# Design review: a minibinder against ribosomal protein uS19

The target was small ribosomal subunit protein uS19 from Candidatus Vidania fulgoroideae.

Target sequence: MKFCDFKLLKKINNYYEGKIKFIKTWSRSSTILPKFVGLTIFVHNGKKHIPVYVSENMIGYKIGEFSHTKISPKHKK

Starting binder: PPPPLSREEIILENAEALLRHGPPVLEELKKQVREDGDPEPREDYRELARDYVEAVRIAMERLEVGSSPEAREAYRKMEEILEEILAQ

Computed backbone of the complex, before any changes:
């Protein structure tokens, strides 16, 4: 079964209810679910929060895969 | 079935989306900094704004995303909004 942190799920619900305006998470191992699509989620990479705009193509991936310290075809970091 | 896009293509798609959505995201962060009375939440929003703009800048440099004049202007607008956020 695919993992998704309940704290992240709660933040997503609070965002939709208008209780919070921005979603930060440290749960890099959480699986991206369909309800995440269209949201910008700030995902911690060990130093800072990397913004991830969730698209339909990301469903099923772990969200931490898009919160990299390297994002270049060349060497970076 | 697996998604049709490769992981690298998804990363490029994400970078373009961050650029497109940048100005409204930063305007909302600016609103939160202005409206929050406590120093700690305000500093958190400022850090998110810095991280957002830096992520877009790195993507434009390293992934060669957003090379059009329109994309560069959107990035400059994000920098202006960031400066306003940091000045609050």

Every structure and outcome here was computed, and none was confirmed by experiment.

## Contacts across helices 1 and 2

The first mutant put alanine in place of the binder's Arg34, asparagine in place of Asp51 and glutamine in place of Ile58. Arg34 had no steady contact, Asp51 met the target's Lys48 and hydrogen-bonded to its His49 backbone, and Ile58 touched its Ile71. The predicted outcome was an improvement, and this became the working design. The new residues kept those contacts, while binder Leu18 gained target Tyr53 and binder Leu48 lost target His49. The cause was unclear.

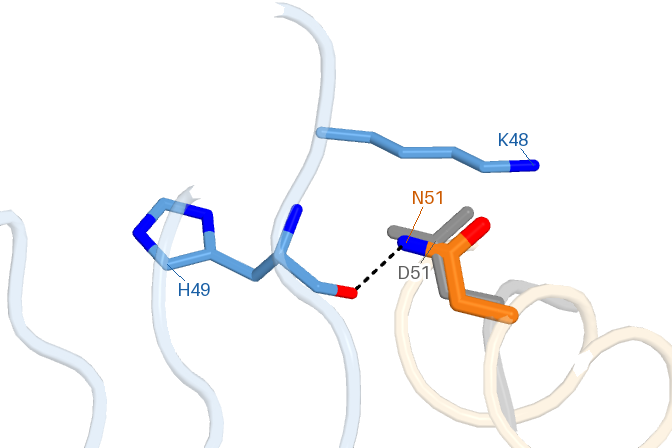
Asparagine in place of Asp51 beside target Lys48 and His49, with the old side chain gray, the new one orange and target residues blue. Throughout, dashed lines are the polar contacts of just the one model drawn; the text counts only contacts that most of the models share.

Next came alanine in place of Leu5, phenylalanine in place of Ile10 and arginine in place of Leu48. Leu5 had touched the target's Asn57, Ile10 its Asn57, Met58, Tyr61 and Phe66, and Leu48 its Lys24 and Phe42. Binding was expected to decrease. Ala5 lost contact, Phe10 kept only target Met58 and Phe66, and Arg48 sat near target Lys24. Poorer packing and charge repulsion were both plausible causes.

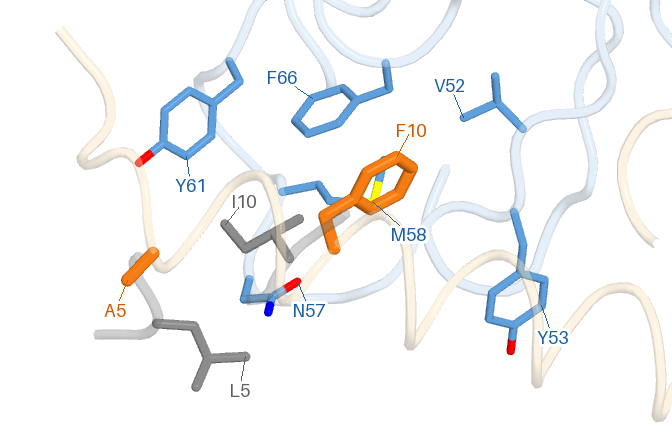
Phenylalanine in place of Ile10 and alanine in place of Leu5, with target Asn57, Met58, Tyr61 and Phe66.

Aspartate then went in place of both Glu28 and Glu64, isoleucine in place of Leu29 and valine in place of Leu48. Glu28 and Leu29 had rested on the target's Phe22, Leu48 on its Lys24 and Phe42, and Glu64 on nothing. The modelled association seemed to deteriorate. Val48 added target Phe22, but binder positions 28, 29 and 32 all lost it, probably leaving that ring less covered.

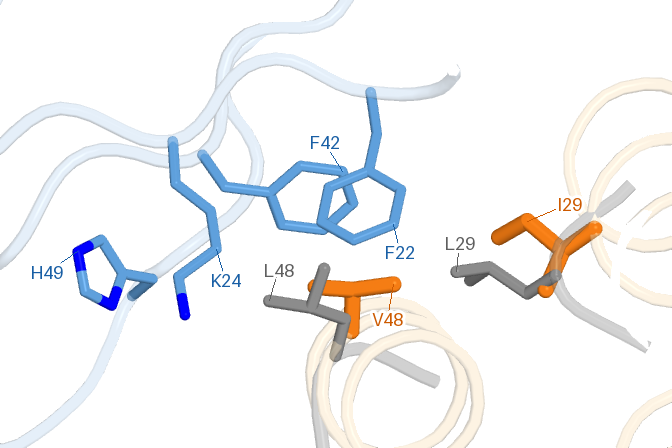
Valine in place of Leu48 and isoleucine in place of Leu29, with target Phe22, Lys24 and Phe42.

Another mutant carried valine in place of Ala17, glutamine in place of Leu29 and serine in place of Glu54. These had touched the target's Tyr53, Phe22 and, faintly, Lys48, respectively. The computed result was a loss. Those contacts survived, but binder Glu13 lost its hydrogen bond to target Ser55, and binder Asn14 traded packing on target Met58 for Tyr53. Helix 1 may have shifted.

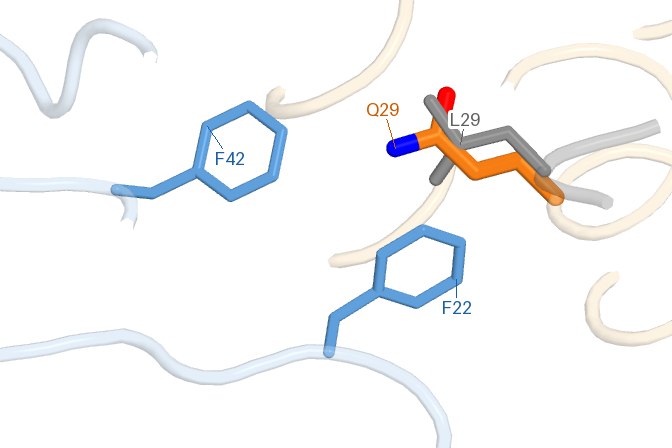
Glutamine in place of Leu29, with target Phe22 and Phe42.

## Helix 1 along the target's Tyr53 and Phe66

Aspartate in place of Glu13 came with phenylalanine in place of Leu18 and arginine in place of Glu28. Glu13 had hydrogen-bonded to the target's Ser55 and Asn57, Leu18 had lain against its Pro51 and Tyr53, and Glu28 against its Phe22. Predicted binding fell. Arg28 kept its contact, but Phe18 lost target Tyr53, and Asp13 only grazed its partners, probably being too short to bond.

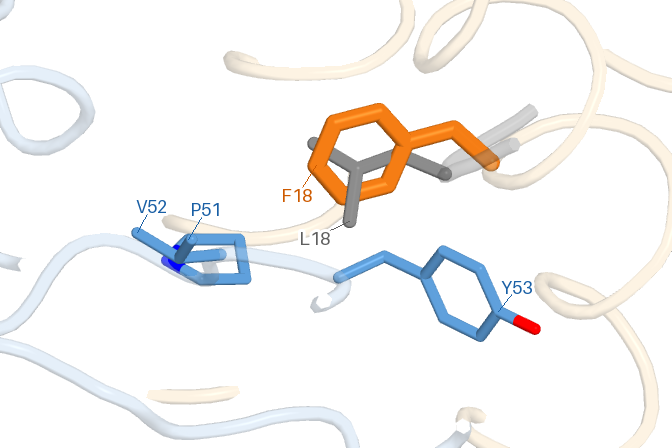
Phenylalanine in place of Leu18, with target Pro51, Val52 and Tyr53.

The next swaps were leucine in place of Ile11, isoleucine in place of Leu12 and alanine in place of Glu28. Ile11 had touched the target's Phe66 and Glu28 its Phe22, while Leu12 had no partner. The modelled association seemed to hold, and the working design stayed. Both contacts persisted, suggesting that position 28 needed neither length nor charge. Binder Arg7 lost its bond to the target's Glu65 backbone without evident cost.

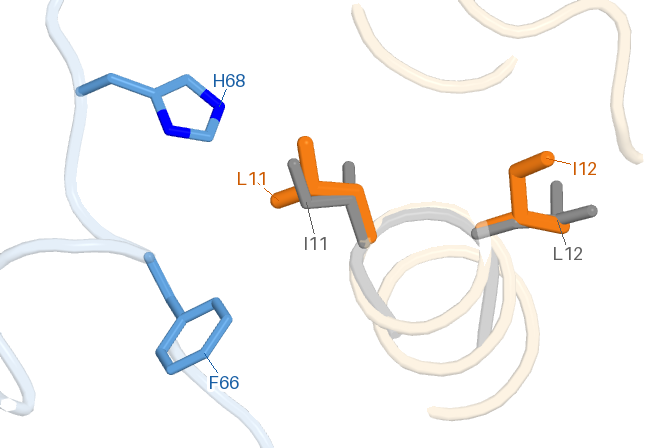
Leucine in place of Ile11 and isoleucine in place of Leu12, with target Phe66 and His68.

Valine went in place of Leu18, leucine in place of Ala55 and phenylalanine in place of Gln58. Leu18 had met the target's Pro51 and Tyr53, Ala55 its Pro51, and Gln58 its Ile71. Engagement was predicted to suffer. Val18 lost target Pro51, Leu55 added target Ile50, and Phe58 kept its partner. Binder Glu13, Asn14 and Arg62 each lost a contact, perhaps because bulk on helix 2 changed how the binder sat.

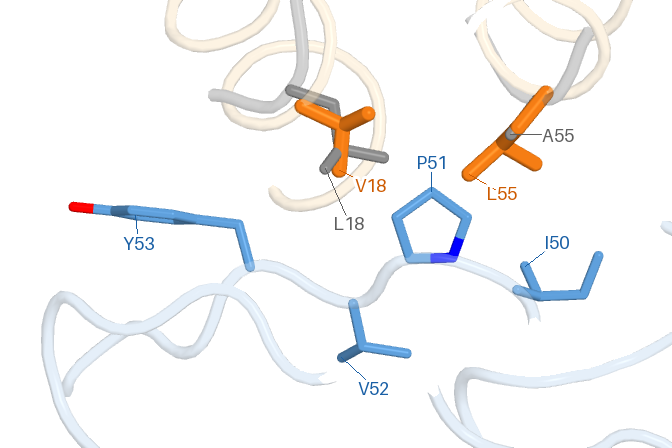
Valine in place of Leu18 and leucine in place of Ala55, with target Ile50, Pro51 and Tyr53.

One mutant combined valine in place of Ile10, proline in place of Glu13, histidine in place of Leu29 and alanine in place of the non-contacting Glu64. Ile10 had filled the target's patch around Met58, Glu13 had bonded to its Ser55 and Asn57, and Leu29 had touched its Phe22. Binding was expected to weaken. Val10 lost target Asn57 and Tyr61, His29 moved to target Phe42, and binder Arg7 lost its salt bridge. Pro13 made no contact and may have strained the helix.

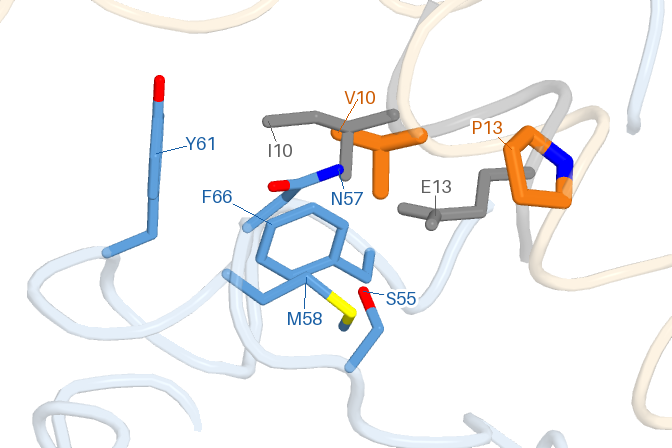
Valine in place of Ile10 and proline in place of Glu13, with target Ser55, Asn57, Met58, Tyr61 and Phe66.

## The target's strand backbone at His49 and Tyr53

Methionine in place of Leu5 accompanied tyrosine in place of Asn14 and glutamate in place of Asn51. Leu5 had touched the target's Asn57, while Asn14 and Asn51 had hydrogen-bonded to its backbone at Tyr53 and His49. The modelled association deteriorated sharply. Met5 gained target Tyr61 and Glu51 formed a salt bridge with target Lys48, but both asparagine bonds vanished. Tyr14 lay on target Ile50 instead, probably too large for the original site.

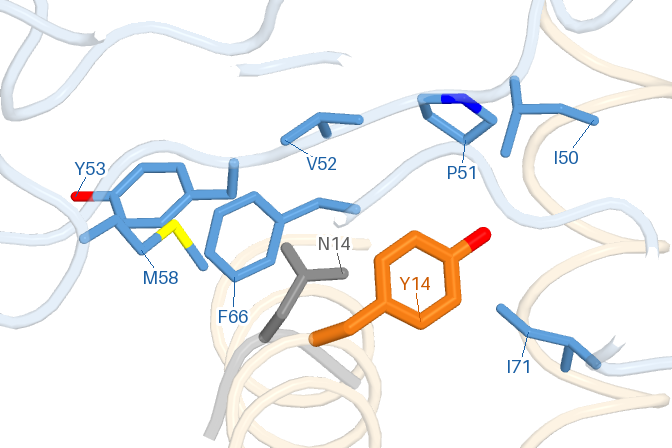
Tyrosine in place of Asn14, with target Ile50, Tyr53 and Met58.

Asparagine then went in place of Glu28, isoleucine in place of Leu29 and methionine in place of Asn51. The first two sites had touched the target's Phe22, and the third its Lys48 and His49 backbone. The predicted outcome was a large loss. Contacts with target Phe22 and Lys48 remained, but methionine's side chain could not supply the backbone bond. That may have contributed, though the contacts hardly explained so large a drop.

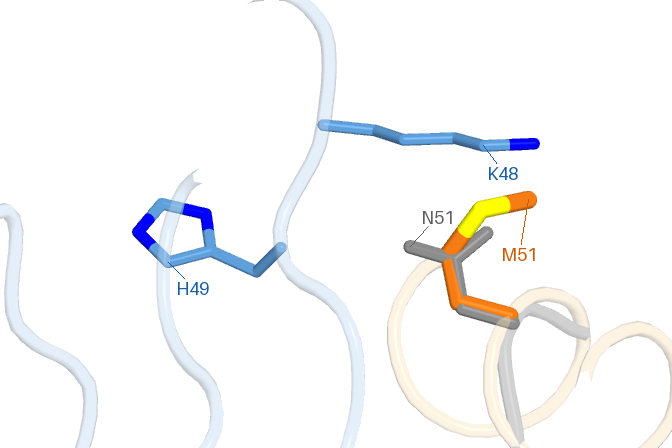
Methionine in place of Asn51, with target Lys48 and His49.

The following mutant had asparagine in place of Arg7, aspartate in place of Asn51 and glutamine in place of the non-contacting Glu64. Arg7 had formed a salt bridge and backbone bond with the target's Glu65, and Asn51 had bonded to its His49. Binding was expected to decrease. Asn7 made only a hydrogen bond to target Glu65, and Asp51 kept the old contacts. Binder Leu18 lost target Tyr53, undoing the first mutant's gain and hinting that asparagine suited position 51 better.

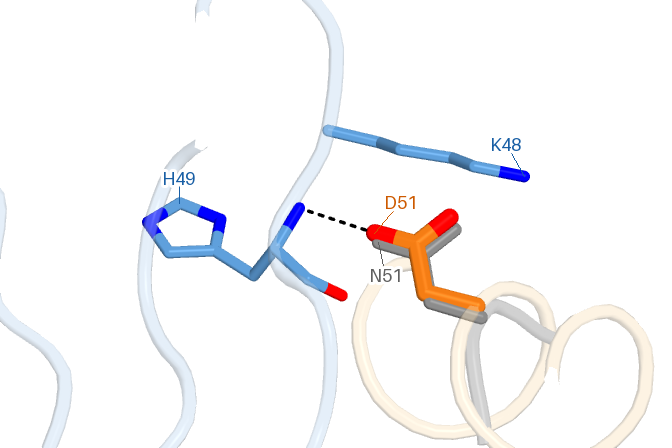
Aspartate in place of Asn51, with target Lys48 and His49.

## The target's aromatic residues

Glycine went in place of Pro1, methionine in place of Arg7, arginine in place of Ile11 and asparagine in place of Ala17. Pro1 had no partner, while the others had met the target's Glu65, Phe66 and Tyr53, respectively. The modelled association seemed to improve, and this became the working design. Met7 lay against target Tyr61 and Phe66, Arg11 brushed target His68, and Asn17 stayed on target Tyr53. Nonpolar packing may have outweighed the lost salt bridge, though no swap was tested alone.

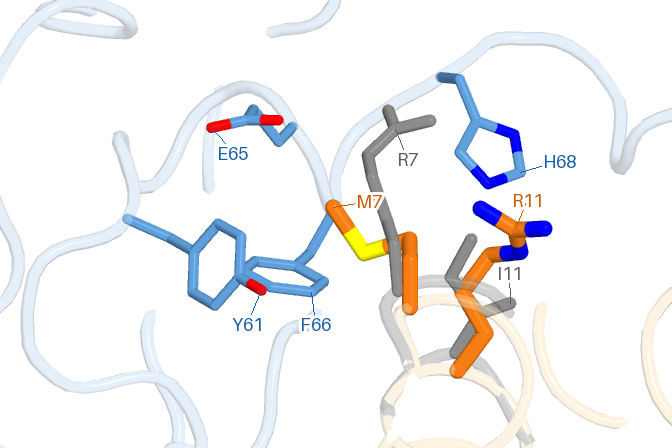
Methionine in place of Arg7 and arginine in place of Ile11, with target Tyr61, Glu65, Phe66 and His68.

Arginine in place of both His21 and Lys77 came with methionine in place of Val25. His21 had touched the target's Tyr53, Val25 had grazed its Phe22 and Thr40, and Lys77 had no contact. Predicted engagement was essentially unchanged, so the working design stayed. Arg21 added a hydrogen bond to target Tyr53 and Met25 packed more fully. The cost of ordering long, flexible side chains may have offset these gains.

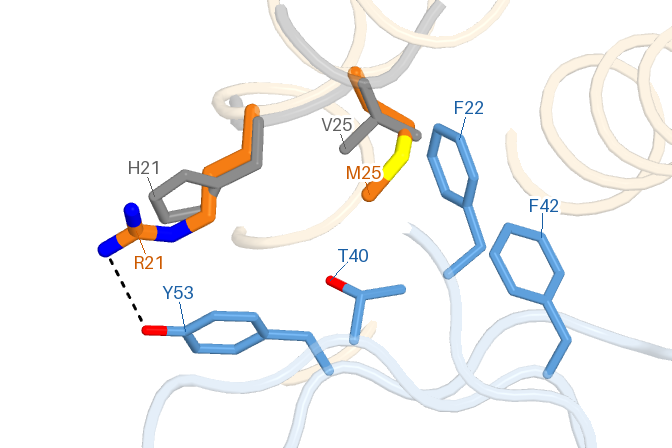
Methionine in place of Val25 and arginine in place of His21, with target Phe22, Thr40 and Tyr53.

Next were valine in place of Asn17, phenylalanine in place of Leu18 and methionine in place of Tyr52. Asn17 had touched the target's Tyr53, Leu18 its Pro51 and Tyr53, and Tyr52 its Phe42 and Pro51. Binding was expected to fall steeply. Phe18 added target Thr40 and Val52, but Met52 lost target Phe42, and binder Glu13 and Asn14 lost target Ser55 and Met58, respectively. The larger ring may have displaced helix 1.

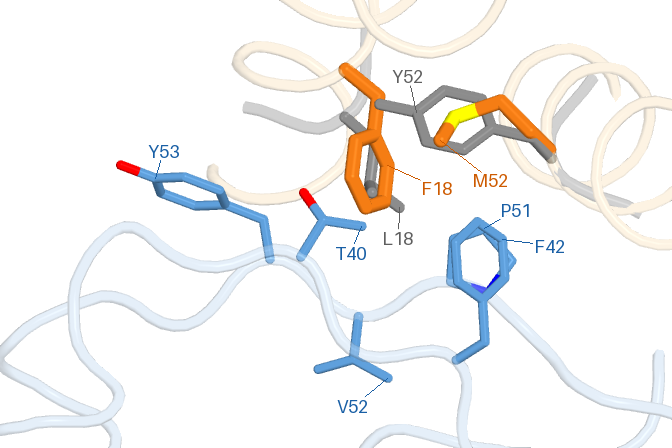
Phenylalanine in place of Leu18 and methionine in place of Tyr52, with target Thr40, Phe42, Pro51, Val52 and Tyr53.

Methionine went in place of Ile10, tyrosine in place of Glu28, arginine in place of Gln32 and leucine in place of Asn51. Ile10 had filled the target's Met58 patch, Glu28 and Gln32 had covered its Phe22, and Asn51 had bonded to its His49. The modelled association deteriorated greatly. Met10 kept its partners, but Tyr28 moved to target Lys21, Arg32 lost contact, and Leu51 packed without a hydrogen bond. Any of these three could have contributed.

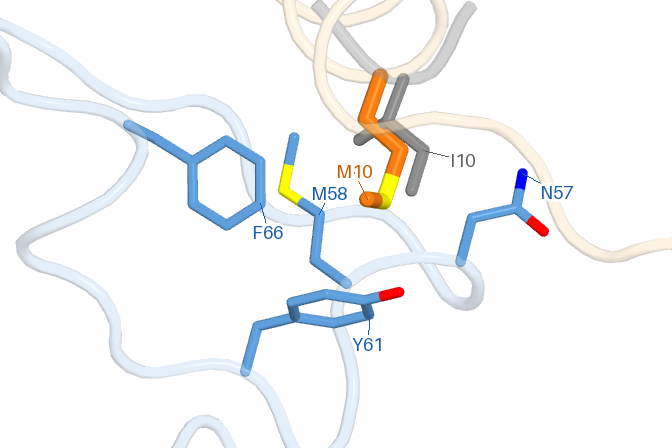
Methionine in place of Ile10, with target Asn57, Met58, Tyr61 and Phe66.

## Polar edges at the target's Lys48 and Ser55

This mutant had isoleucine in place of Val25, methionine in place of Tyr52, aspartate in place of Glu54 and arginine in place of Ala59. Tyr52 had lain on the target's Phe42 and Pro51, while the others only grazed the target. The computed outcome was a loss. Ile25 touched target Thr40, Asp54 formed a salt bridge with target Lys48, and Arg59 bonded to the target's Phe66 backbone. Met52 kept both partners but perhaps fitted less well than a ring.

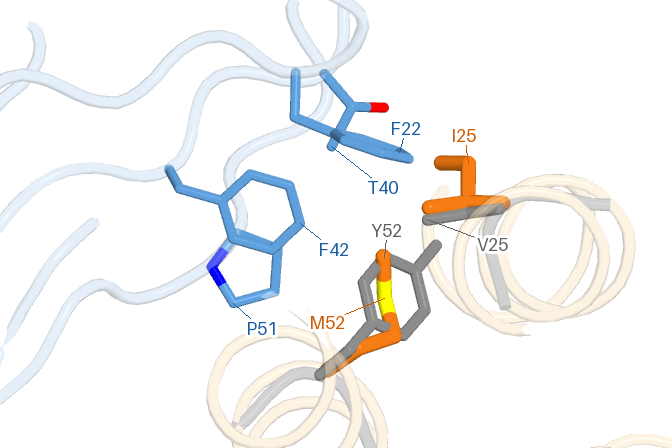
Methionine in place of Tyr52 and isoleucine in place of Val25, with target Phe22, Thr40, Phe42 and Pro51.

Lysine in place of Glu13 joined aspartate in place of Asn17 and threonine in place of Ala59. Glu13 had bonded to the target's Ser55 and Asn57, Asn17 had touched its Tyr53, and Ala59 had grazed its Ile71. Binding was expected to decrease. Asp17 kept its contact, Thr59 had none, and Lys13 only brushed target Asn57. Losing glutamate's hydrogen bonds was a likely cause.

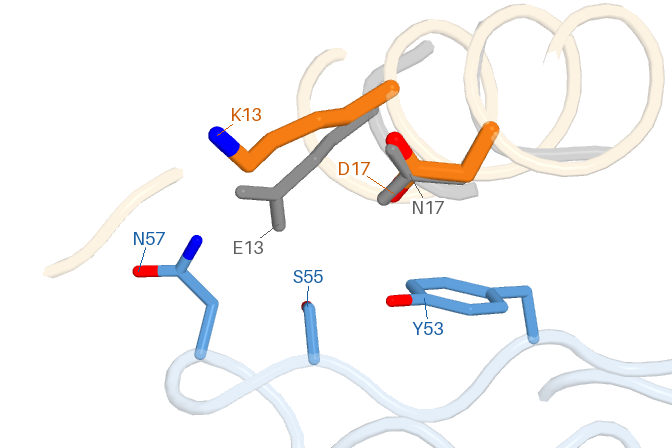
Aspartate in place of Asn17 and lysine in place of Glu13, with target Tyr53, Ser55 and Asn57.

Glutamine went in place of both Glu47 and Asn51, and alanine in place of the non-contacting Leu63. Glu47 had grazed the target's Lys48, and Asn51 had met its Lys48 and His49 backbone. The modelled association seemed to hold, and the working design stayed. Gln47 made no contact and Gln51 kept only target Lys48. The backbone bond thus appeared dispensable, at least with a neutral amide at position 51.

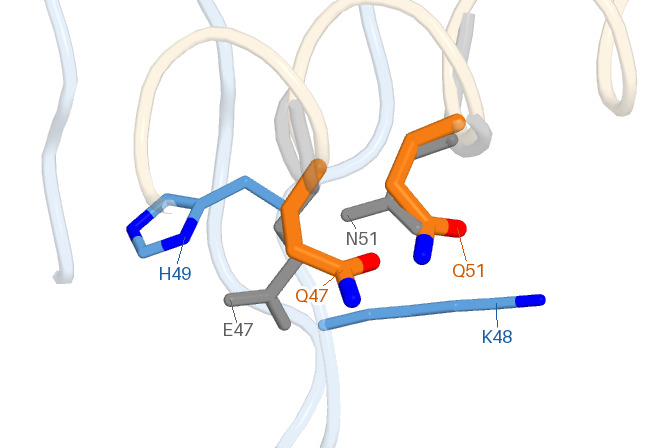
Glutamine in place of both Asn51 and Glu47, with target Lys48 and His49.

Histidine in place of Glu13 came with tryptophan in place of Leu18 and phenylalanine in place of Glu47. Glu13 had bonded to the target's Ser55 and Asn57, Leu18 had touched its Pro51 and Tyr53, and Glu47 had grazed its Lys48. The predicted loss was large. His13 and Trp18 bonded to the target's backbone at Tyr53 and Pro51, respectively, and Phe47 touched nothing. Binder Met7, Ile10 and Asn14 each lost a contact, suggesting that the rings had pushed helix 1 out of position.

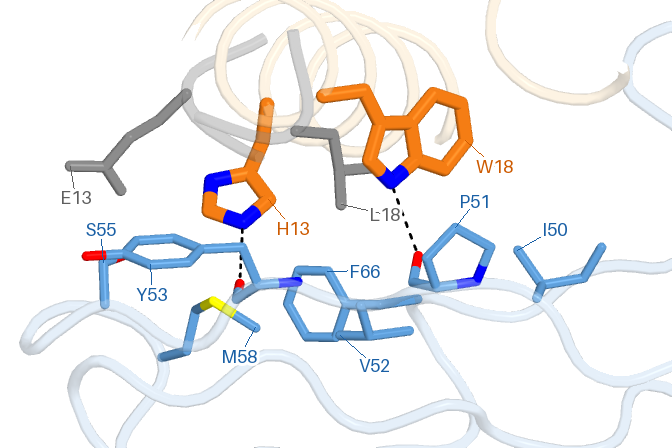
Tryptophan in place of Leu18 and histidine in place of Glu13, with target Pro51, Tyr53, Ser55, Met58 and Phe66.

## What this target wants from a binder

The best design combined the swaps of the first and twelfth mutants: Gly1, Met7, Arg11, Asn17, Ala34, Asn51 and Gln58. It was predicted to bind far better than the start, with a confidently modelled interface.

Final binder: GPPPLSMEEIRLENAENLLRHGPPVLEELKKQVAEDGDPEPREDYRELARNYVEAVRQAMERLEVGSSPEAREAYRKMEEILEEILAQ

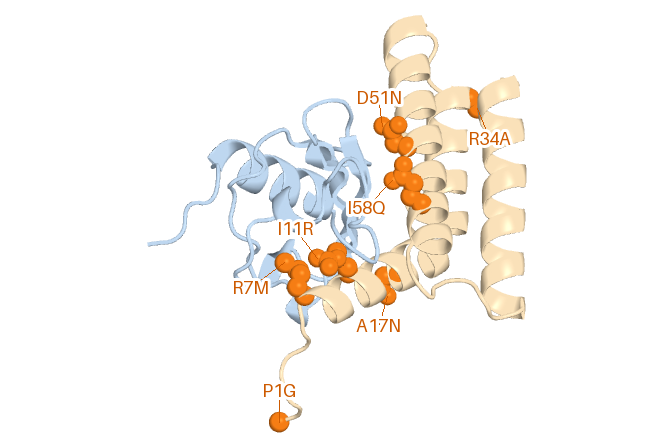
The final complex, with the target pale blue, the binder pale orange and side chains that differ from the start shown as orange spheres.

Because swaps always came in groups, preferences at single positions remained inferences. The predictions favored nonpolar packing from binder Met7 and Ile10 on the target's Tyr61 and Phe66. They favored Glu13 for hydrogen bonds to target Ser55 and Asn57, and the compact Asn14 for the target's Tyr53 backbone. Binder Leu18 suited target Pro51 and Tyr53, and mutants with smaller or larger residues there fared worse. Binder Leu29, Leu48 and the aromatic Tyr52 covered the target's Phe22 and Phe42 region, with the small Ala55 against its Pro51. Position 51 did best with a neutral amide.

The predictions disfavored mutants with bulky rings at binder positions 10, 13, 14 or 18, acidic or nonpolar residues at 51, or a positive charge facing the target's Lys24. New salt bridges to its Lys48 never accompanied a gain, and extra contacts did not compensate when helix 1 lost its existing ones.